Engineer: The target is a ketosteroid isomerase-like protein from Pseudomonadota: MSITDPEQRVWLTEGGIELDAEQSPWHRRSTPNEEEIAMPALDEAFDEFMKRRESVSLDYINGNSATLIGISTAHDPATFFPPSGDLIEGAVAVNASNEKGAILFREGSTGGFEVLQSWSEGNLGFWTGLQRAKIRMAGQDREVPMSLRVTEVFRREEGEWKLVHRHADILKSSP

The starting minibinder is: MLSDEEIIKEAEDEGDEAAAFIVFEKKYGDVEELLKAIEKAKEEGNDELEEFLIRALAIRNIN

Structure prediction before any mutation:
């Protein structure tokens, strides 16, 4: 059984896979072209998703958790290692923590990712790199800088990339 | 017992801000306590401490 993923073009296979991102047995879908959107073949490529993941981070640091929850798994196992050194385990707990925490951020924050490595194969993808931001917290006048080392792992669930693990910690500042 | 300013200065001298954030996470485990500490630093005009404590608040949930 082969899952064709548009993002896997740089993979080991050369000849291309005719059945883009199909989960089904070969050439199965009986009425091939009109009956359905081939959800696996229309799945968001991981590198396109990474751009959306960055946008989701911007929503979050502006106080909106909805898009982060929407790209986070609802299914165990799921884990989050925040920069504080804590451990949050379980999809419900991770989502609840993120939803609760978003209200501490306010509009005006800026930031982005510097991707040092990223890779996907089949239903698994990851990136590691840096997240740099200038943060405005609710109730605070002062904007503060943040620089983090981040690794995140995603699993494709029902055709959509879902966050299953985030590890972030403080990037040591230069003298 | 080190003051907040001494904790920050030691971390800066050693190039290890993460250590200070871990100490502050324990010292101000309740968000309300951290918010009070931020307000006090602001009232005292302690810009460096205020900034550091706001960063300590942000790291708990940043995504």
């Amino acid at each position: 059984m082969s899952i064709t993923d548009p993002e896997q073009r740089v993979w080991l296979t050369e000849g291309g896979i005719e059945l883009d991102a199909e989960q089904s047995p070969w050439h199965r879908r009986s009425t091939p072209n009109e009956e359905e959107i081939a959800m696996p073949a229309l799945d968001e490529a991981f590198d396109e998703f990474m751009k959306r993941r960055e946008s989701v981070s911007l929503d979050y640091i502006n106080g909106n958790s909805a898009t982060l929850i929407g790209i986070s798994t609802a299914h165990d196992p799921a884990t989050f290692f925040p920069p504080s050194g804590d451990l949050i385990e379980g999809a419900v707990a991770v989502n609840a923590s993120n939803e609760k925490g978003a209200i501490l951020f306010r509009e005006g924050s800026t930031g982005g990712f510097e991707v040092l490595q990223s890779w996907s194969e089949g239903n698994l993808g990851f990136w590691t790199g840096l997240q740099r931001a200038k943060i405005r917290m609710a109730g605070q006048d002062r904007e503060v800088p943040m620089s983090l080392r981040v690794t995140e792992v995603f699993r494709r669930e029902e055709g959509e990339w879902k966050l299953v693990h985030r590890h972030a910690d403080i990037l040591k500042s230069s003298p | 017992m080190l003051s907040d300013e001494e904790i920050i200065k030691e971390a800066e001298d050693e190039g290890d801000e993460a250590a200070a954030f871990i100490v502050f996470e324990k010292k101000y485990g309740d968000v309300e306590e951290l918010l009070k500490a931020i307000e006090k630093a602001k009232e005292e005009g302690n810009d460096e401490l205020e900034e550091f404590l706001i960063r300590a608040l942000a790291i708990r949930n940043i995504n």

Analyst: Every structure and outcome here is a computational prediction, judged at the binding interface rather than measured.

Engineer: Take E17Q/I54T/L57F/N61M. Binder Glu17 hydrogen-bonds to target Ser173. On the binder's fourth helix, Ile54 and Leu57 touch target Met137, Ile54 also meets Gln140, Arg142 and Val144, and Asn61 lies against Gly101. Does this favour binding or disfavour it?

Analyst: It strongly disfavours predicted binding. Phe57 reaches target Leu104 and Met61 reaches Phe105, but the smaller Thr54 loses Arg142 and Val144. The binder shifts and its Asp47 loses a salt bridge to Arg142, which may outweigh the gains.

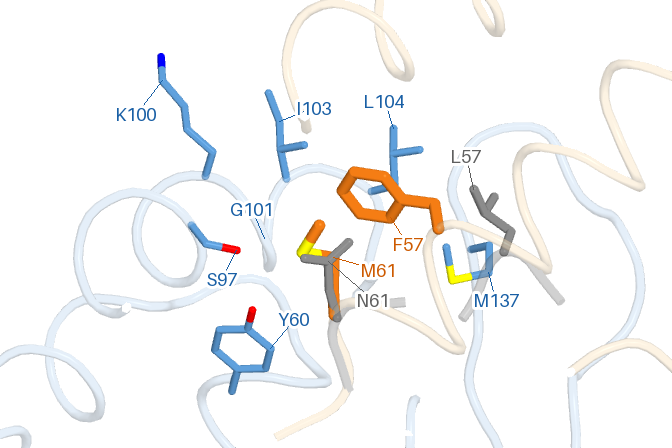
N61M and L57F near target Gly101, Leu104 and Met137, with old side chains gray, new ones orange and target residues blue. The close-ups each come from a single predicted structure, whose polar contacts are dashed; the text goes by what most predictions agree on, which may be fewer bonds.

Engineer: In D16Q/E50Q/A58L/I62W, binder Asp16 has no steady partner, Glu50 pairs with target Arg142, Ala58 touches Met137, and Ile62 sits among Pro83, Ile135, Met146 and Leu148. True or false: this variant and the current lead bind about equally?

Analyst: False; the variant is predicted to bind far worse. Leu58 and Trp62 find more hydrophobic partners, but Trp62 loses the backbone hydrogen bond to target Arg166 and Gln50 cannot form a salt bridge. Extra bulk apparently fails to repay those losses.

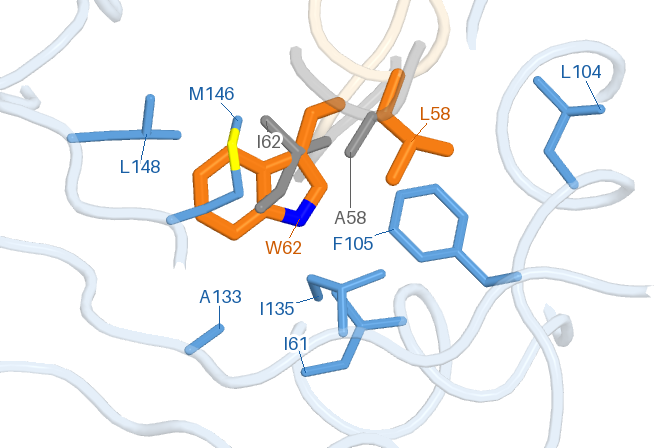
I62W and A58L beside target Phe105, Ile135, Met146 and Leu148.

Engineer: E17Q/E25D/E51K/I59Y changes binder Glu17 again, along with Glu25 by target Ser84, Glu51 against Arg142, Val144 and Pro145, and Ile59 against Pro83 and Met146. Up, down or flat for binding?

Analyst: Sharply down, in the prediction. Tyr59 reaches target Leu148 but leaves Pro83. Lys51 keeps only the positive Arg142, and Asp25 lies near the negative Asp86, so repulsion may contribute.

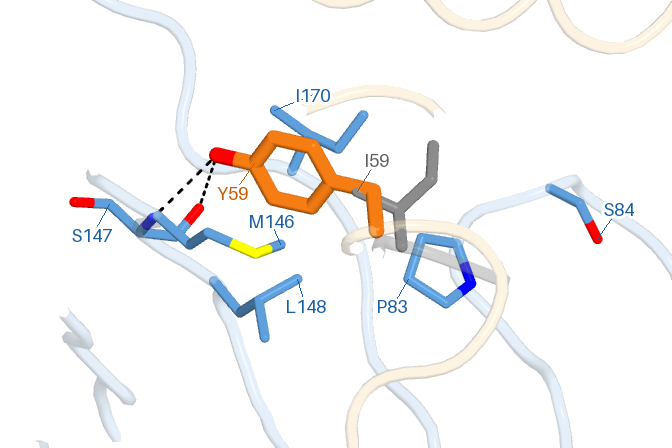
I59Y near target Pro83, Met146, Ser147 and Leu148.

Engineer: Consider F21Y/E25K/E51V/N63D. Besides Glu25 and Glu51, it replaces binder Phe21, on target Ile170, and the terminal Asn63, which hydrogen-bonds to Ser57, Asn98 and Gln131. Is binding favoured or disfavoured?

Analyst: Disfavoured, as modelled. Lys25 gains a salt bridge to target Asp86, and Asp63 to Arg53 and Arg166. However, Asp63 approaches the negative Glu152 and loses two hydrogen bonds, while Val51 leaves Val144 and Pro145. These costs may exceed the benefit of the charge pairs.

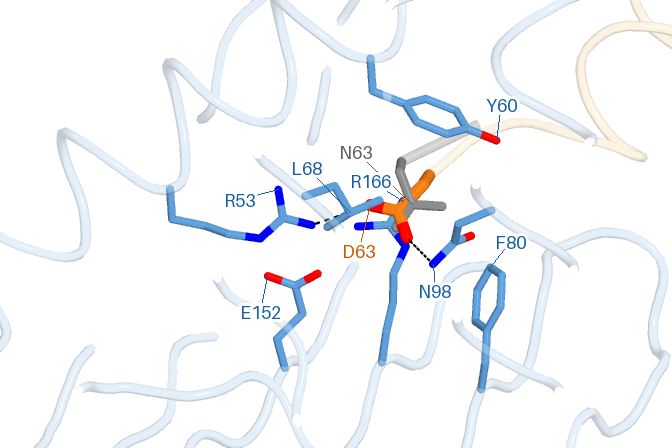
N63D among target Arg53, Asn98, Glu152 and Arg166.

Engineer: E17H alone replaces the second-helix glutamate bonded to target Ser173. I claim it binds about as well as the current lead. True or false?

Analyst: False; its computed binding is weaker. His17 finds no lasting partner. Losing the hydrogen bond plausibly matters, even though binder Ala18 and Ile59 gain contact with target Ile170.

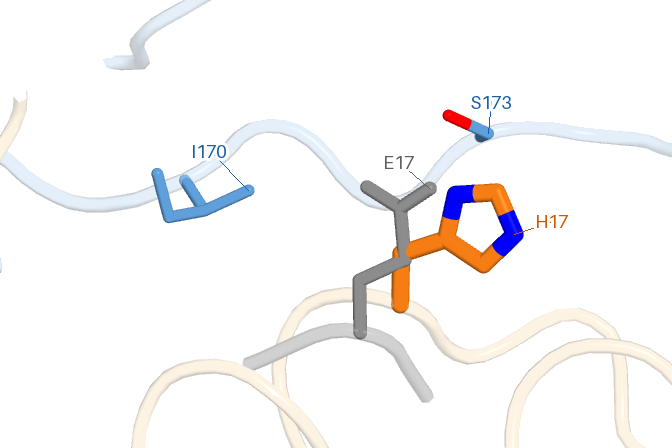
E17H near target Ile170 and Ser173.

Engineer: L57A shortens the binder leucine resting on target Met137. Up, down or flat?

Analyst: Predicted binding goes far down. Ala57 only grazes target Leu104 and Met137, and binder Ile54 loses Met137 too. Leucine probably supports a shared hydrophobic patch that a methyl group cannot cover.

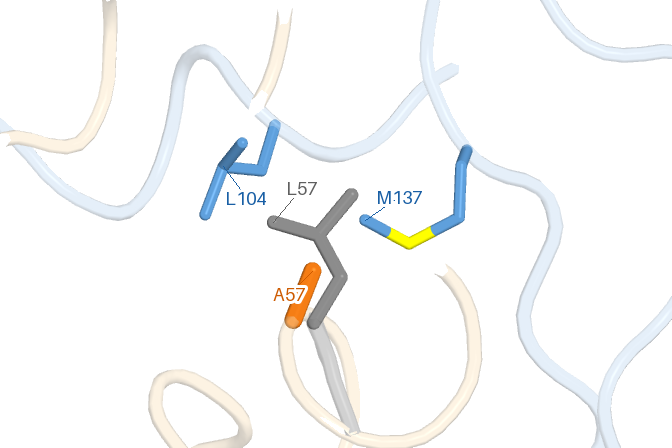
L57A beside target Leu104 and Met137.

Engineer: F21L/L35F/E50Q/E51R alters binder Phe21 on target Ile170, third-helix Leu35, which brushes Gln140, and both glutamates beside Arg142. Does that help binding or hinder it?

Analyst: The prediction says it hinders. Leu21 keeps target Ile170 and Phe35 gains Leu104, but Gln50 gives up the salt bridge and Arg51 puts positive charge beside Arg142. That arginine seems to prefer acidic neighbours.

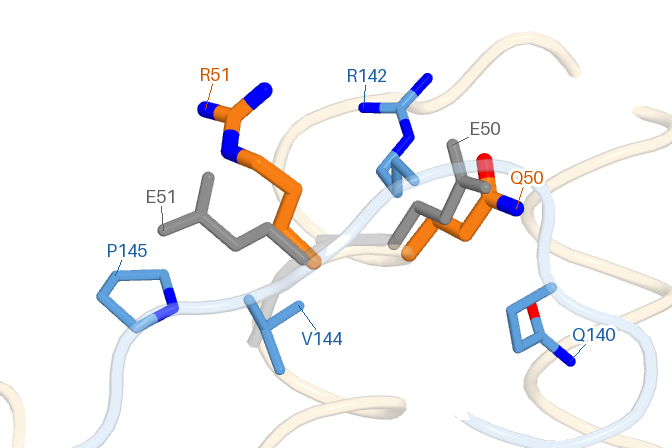
E51R and E50Q near target Gln140, Arg142 and Val144.

Engineer: N63Y changes only the binder's terminal asparagine, which sits against target Tyr60, Leu68 and Arg166 and makes three hydrogen bonds. True or false: binding stays about equal?

Analyst: False; it is expected to weaken. Tyr63 adds target Phe80 and Leu163 and keeps the bond to Asn98, but its backbone loses Ser57 and Gln131. The ring may displace the chain end from its polar anchors.

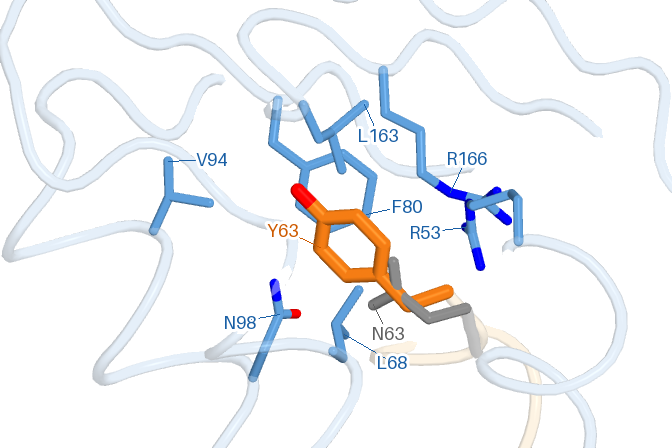
N63Y among target Leu68, Phe80, Asn98 and Arg166.

Engineer: In E25D/L57Q/A58V/N61D, binder Glu25 starts on target Ser84, Leu57 and Ala58 on Met137, and Asn61 on Gly101. Does binding go up, go down or stay flat?

Analyst: Down, by the prediction. Asp25 hardly reaches target Ser84. Val58 adds Ile135 and Met146, Gln57 keeps Met137, and Asp61 adds Leu104 and Phe105. Those last two replacements press polar groups against hydrophobic surface, which is probably costly.

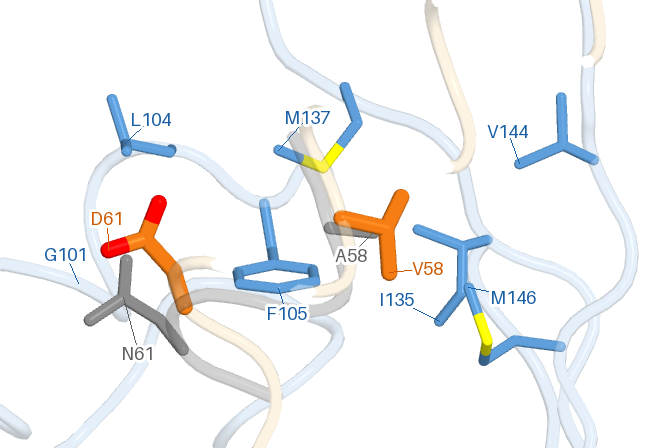
N61D and A58V near target Leu104, Phe105, Ile135 and Met146.

Engineer: E25P/L35I/R55A/L57N revisits binder Glu25, Leu35 and Leu57, and replaces Arg55, which lies along target Val144 and Met146 and hydrogen-bonds to Pro145's backbone. Favourable or unfavourable for binding?

Analyst: Predicted to be very unfavourable. No reliable bound arrangement emerges, so new contacts cannot be described. Proline may disrupt the second helix, while Ala55 and Asn57 offer less hydrophobic surface.

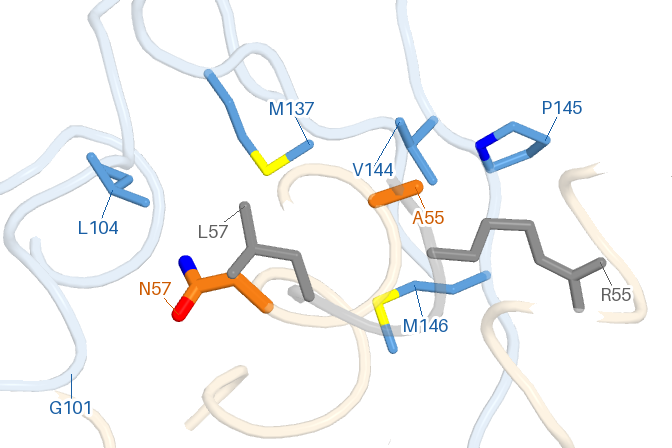
R55A and L57N with target Met137, Val144, Pro145 and Met146.

Engineer: E17R/A18L/E25F/E50N covers binder Glu17 at target Ser173, Ala18 just short of Ile170, Glu25 at Ser84 and Glu50 at Arg142. It matches the current lead in binding: true or false?

Analyst: False; modelled binding is worse. Leu18 and Phe25 both settle on target Ile170, but Arg17 loses Ser173 and Asn50 trades a salt bridge for a hydrogen bond. The added packing seems insufficient compensation.

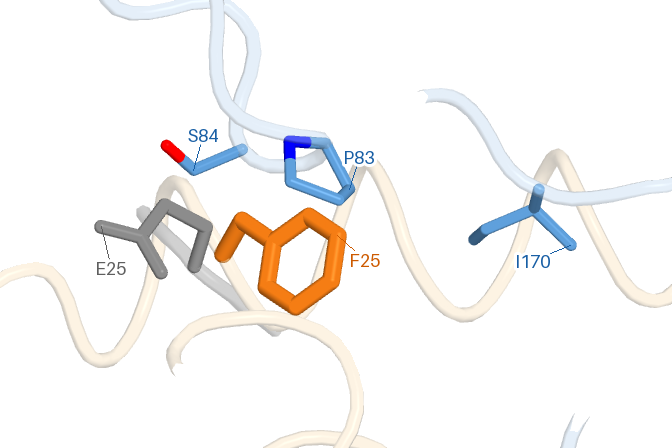
E25F beside target Pro83, Ser84 and Ile170.

Engineer: F21I replaces only the second-helix ring lying on target Ile170. Up, down or flat?

Analyst: Predicted binding goes up, and this becomes the current lead. Ile21 keeps target Ile170, binder Ala18 joins it, and binder Asp16 forms a salt bridge with Lys172. The compact, branched side chain may let this region settle more snugly.

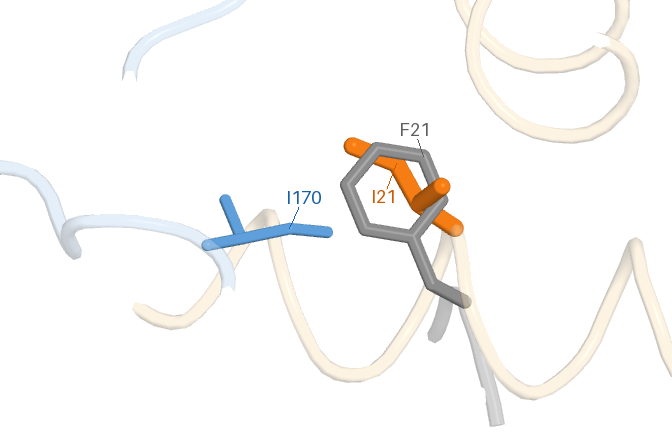
F21I against target Ile170.

Engineer: On that lead, consider D47E/E51D/R60W/I62V. Binder Asp47 pairs with target Arg142, Glu51 touches Val144, Arg60 skims Ser84, and Ile62 occupies its hydrophobic pocket. Is binding favoured or disfavoured?

Analyst: Heavily disfavoured, as computed. Asp51 takes over the salt bridge that Glu47 loses, and Trp60 rests on target Ser84. But Val62 leaves Pro83, and binder Asp16 and Arg55 lose their bonds to Lys172 and Pro145. The damage is probably spread over several sites.

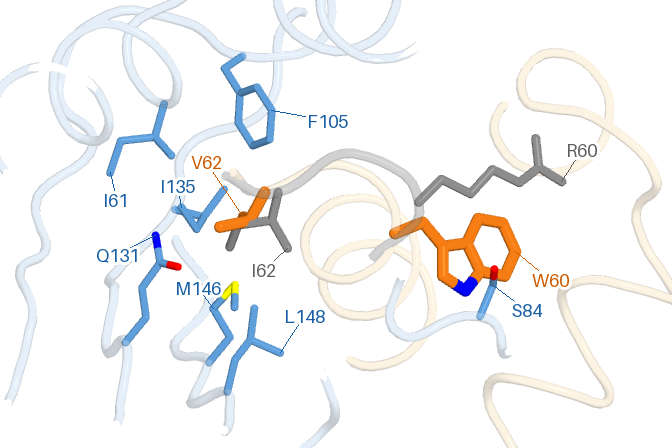
I62V and R60W near target Ser84, Phe105, Ile135 and Leu148.

Engineer: E50R/R55I/I62L/N63H replaces binder Glu50 at target Arg142, Arg55 along Val144 to Met146, Ile62 in the pocket and the hydrogen-bonded Asn63. True or false: binding is about unchanged?

Analyst: False; it is predicted to be much weaker, and the binder shifts. Arg50 has no steady partner, Ile55 retains only target Val144, and Leu62 loses Pro83, Phe105 and Ile135. His63 keeps most of its bonds, so charge reversal and poorer packing seem likelier causes.

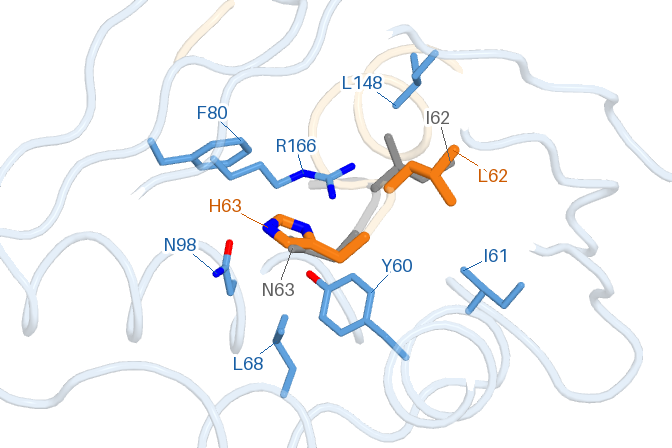
N63H and I62L near target Tyr60, Asn98, Leu148 and Arg166.

Engineer: In E25S/E33K/R60M/N61F, binder Glu25 touches target Ser84 near the like-charged Asp86, Glu33 has no steady partner, and Arg60 skims Pro82 and Ser84. Asn61 meets Gly101 and bonds to Ser97's backbone. Up, down or flat?

Analyst: Up, in the prediction, so this is now the current lead. Phe61 covers target Gly101, Leu104 and Phe105, with a backbone bond to Tyr60. Ser25, Lys33 and Met60 make little or no contact. Aromatic packing and relief of repulsion with Asp86 are both plausible, but no replacement is isolated.

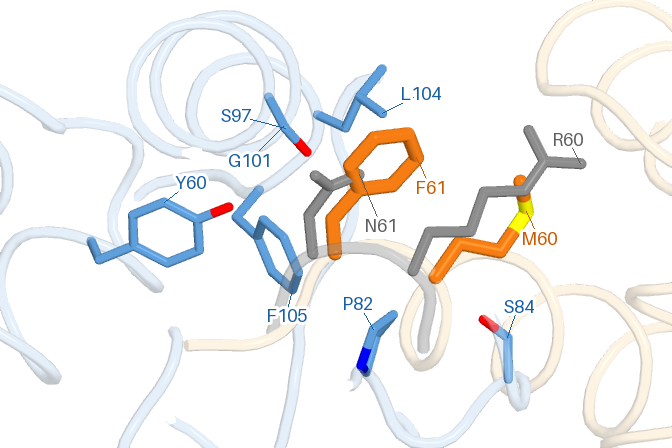
N61F and R60M near target Ser84, Gly101, Leu104 and Phe105.

Engineer: From there, I21P/I38Q/E50Y/I59H changes binder Ile21 on target Ile170, Ile38 grazing Gln140, Glu50 paired with Arg142, and Ile59 against Pro83, Ser84, Met146 and Ile170. Does it favour binding or disfavour it?

Analyst: It greatly disfavours predicted binding. Gln38 and Tyr50 hold no contacts, and His59 loses target Pro83 and Ser84. Pro21 touches both but may distort its helix. The lost salt bridges to Arg142, from position 50, and Lys172, from binder Asp16, probably hurt too.

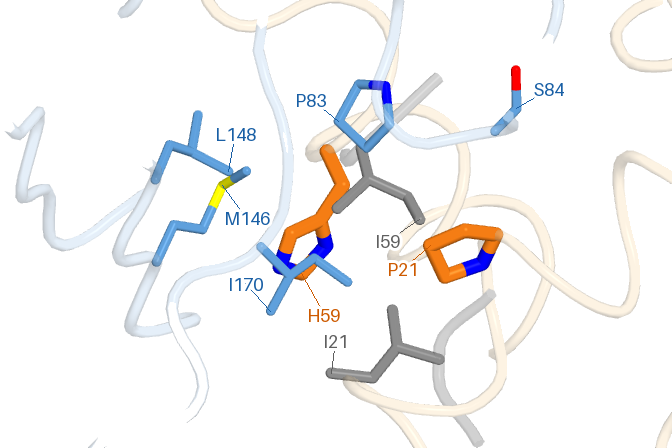
I59H and I21P near target Pro83, Ser84, Met146 and Ile170.

Engineer: Which design comes out best overall?

Analyst: The one carrying F21I and E25S/E33K/R60M/N61F, with a confidently modelled interface and better predicted binding than the start: MLSDEEIIKEAEDEGDEAAAIIVFSKKYGDVEKLLKAIEKAKEEGNDELEEFLIRALAIMFIN

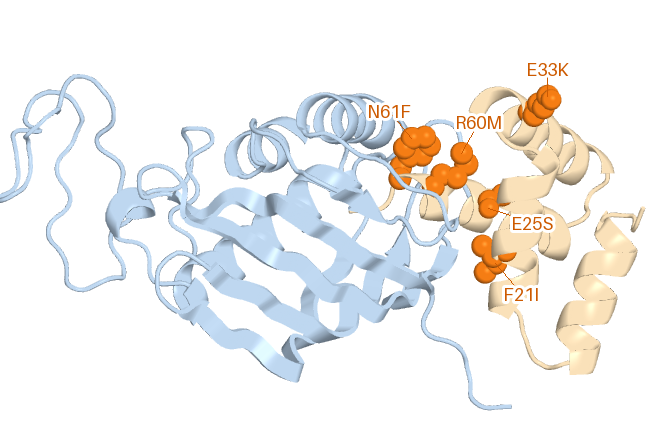
The whole final complex, with the target pale blue, the binder pale orange and side chains that differ from the start as orange spheres.

Engineer: What does this target want from a binder?

Analyst: The predictions favour a hydrophobic face on the fourth helix and its tail: binder Ile54, Leu57 and Ala58 on target Met137, Ile59 and Ile62 around Pro83 and Met146, and Phe61 over Leu104 and Phe105. On the second helix, isoleucine at 21 suits target Ile170.

Around this, they favour acidic binder residues at 47, 50 and 51 beside target Arg142, Asp16 facing Lys172, Arg55 bonded to Pro145's backbone, and a small, polar Asn63 at the chain end.

They argue against shrinking Leu57, enlarging Asn63 or exchanging Glu17 for histidine. From combined replacements, they more tentatively discourage reshaping Ile59 or Ile62, placing positive charge near target Arg142, and putting proline in the second helix. Extra contacts seldom seem to pay when existing anchors are lost.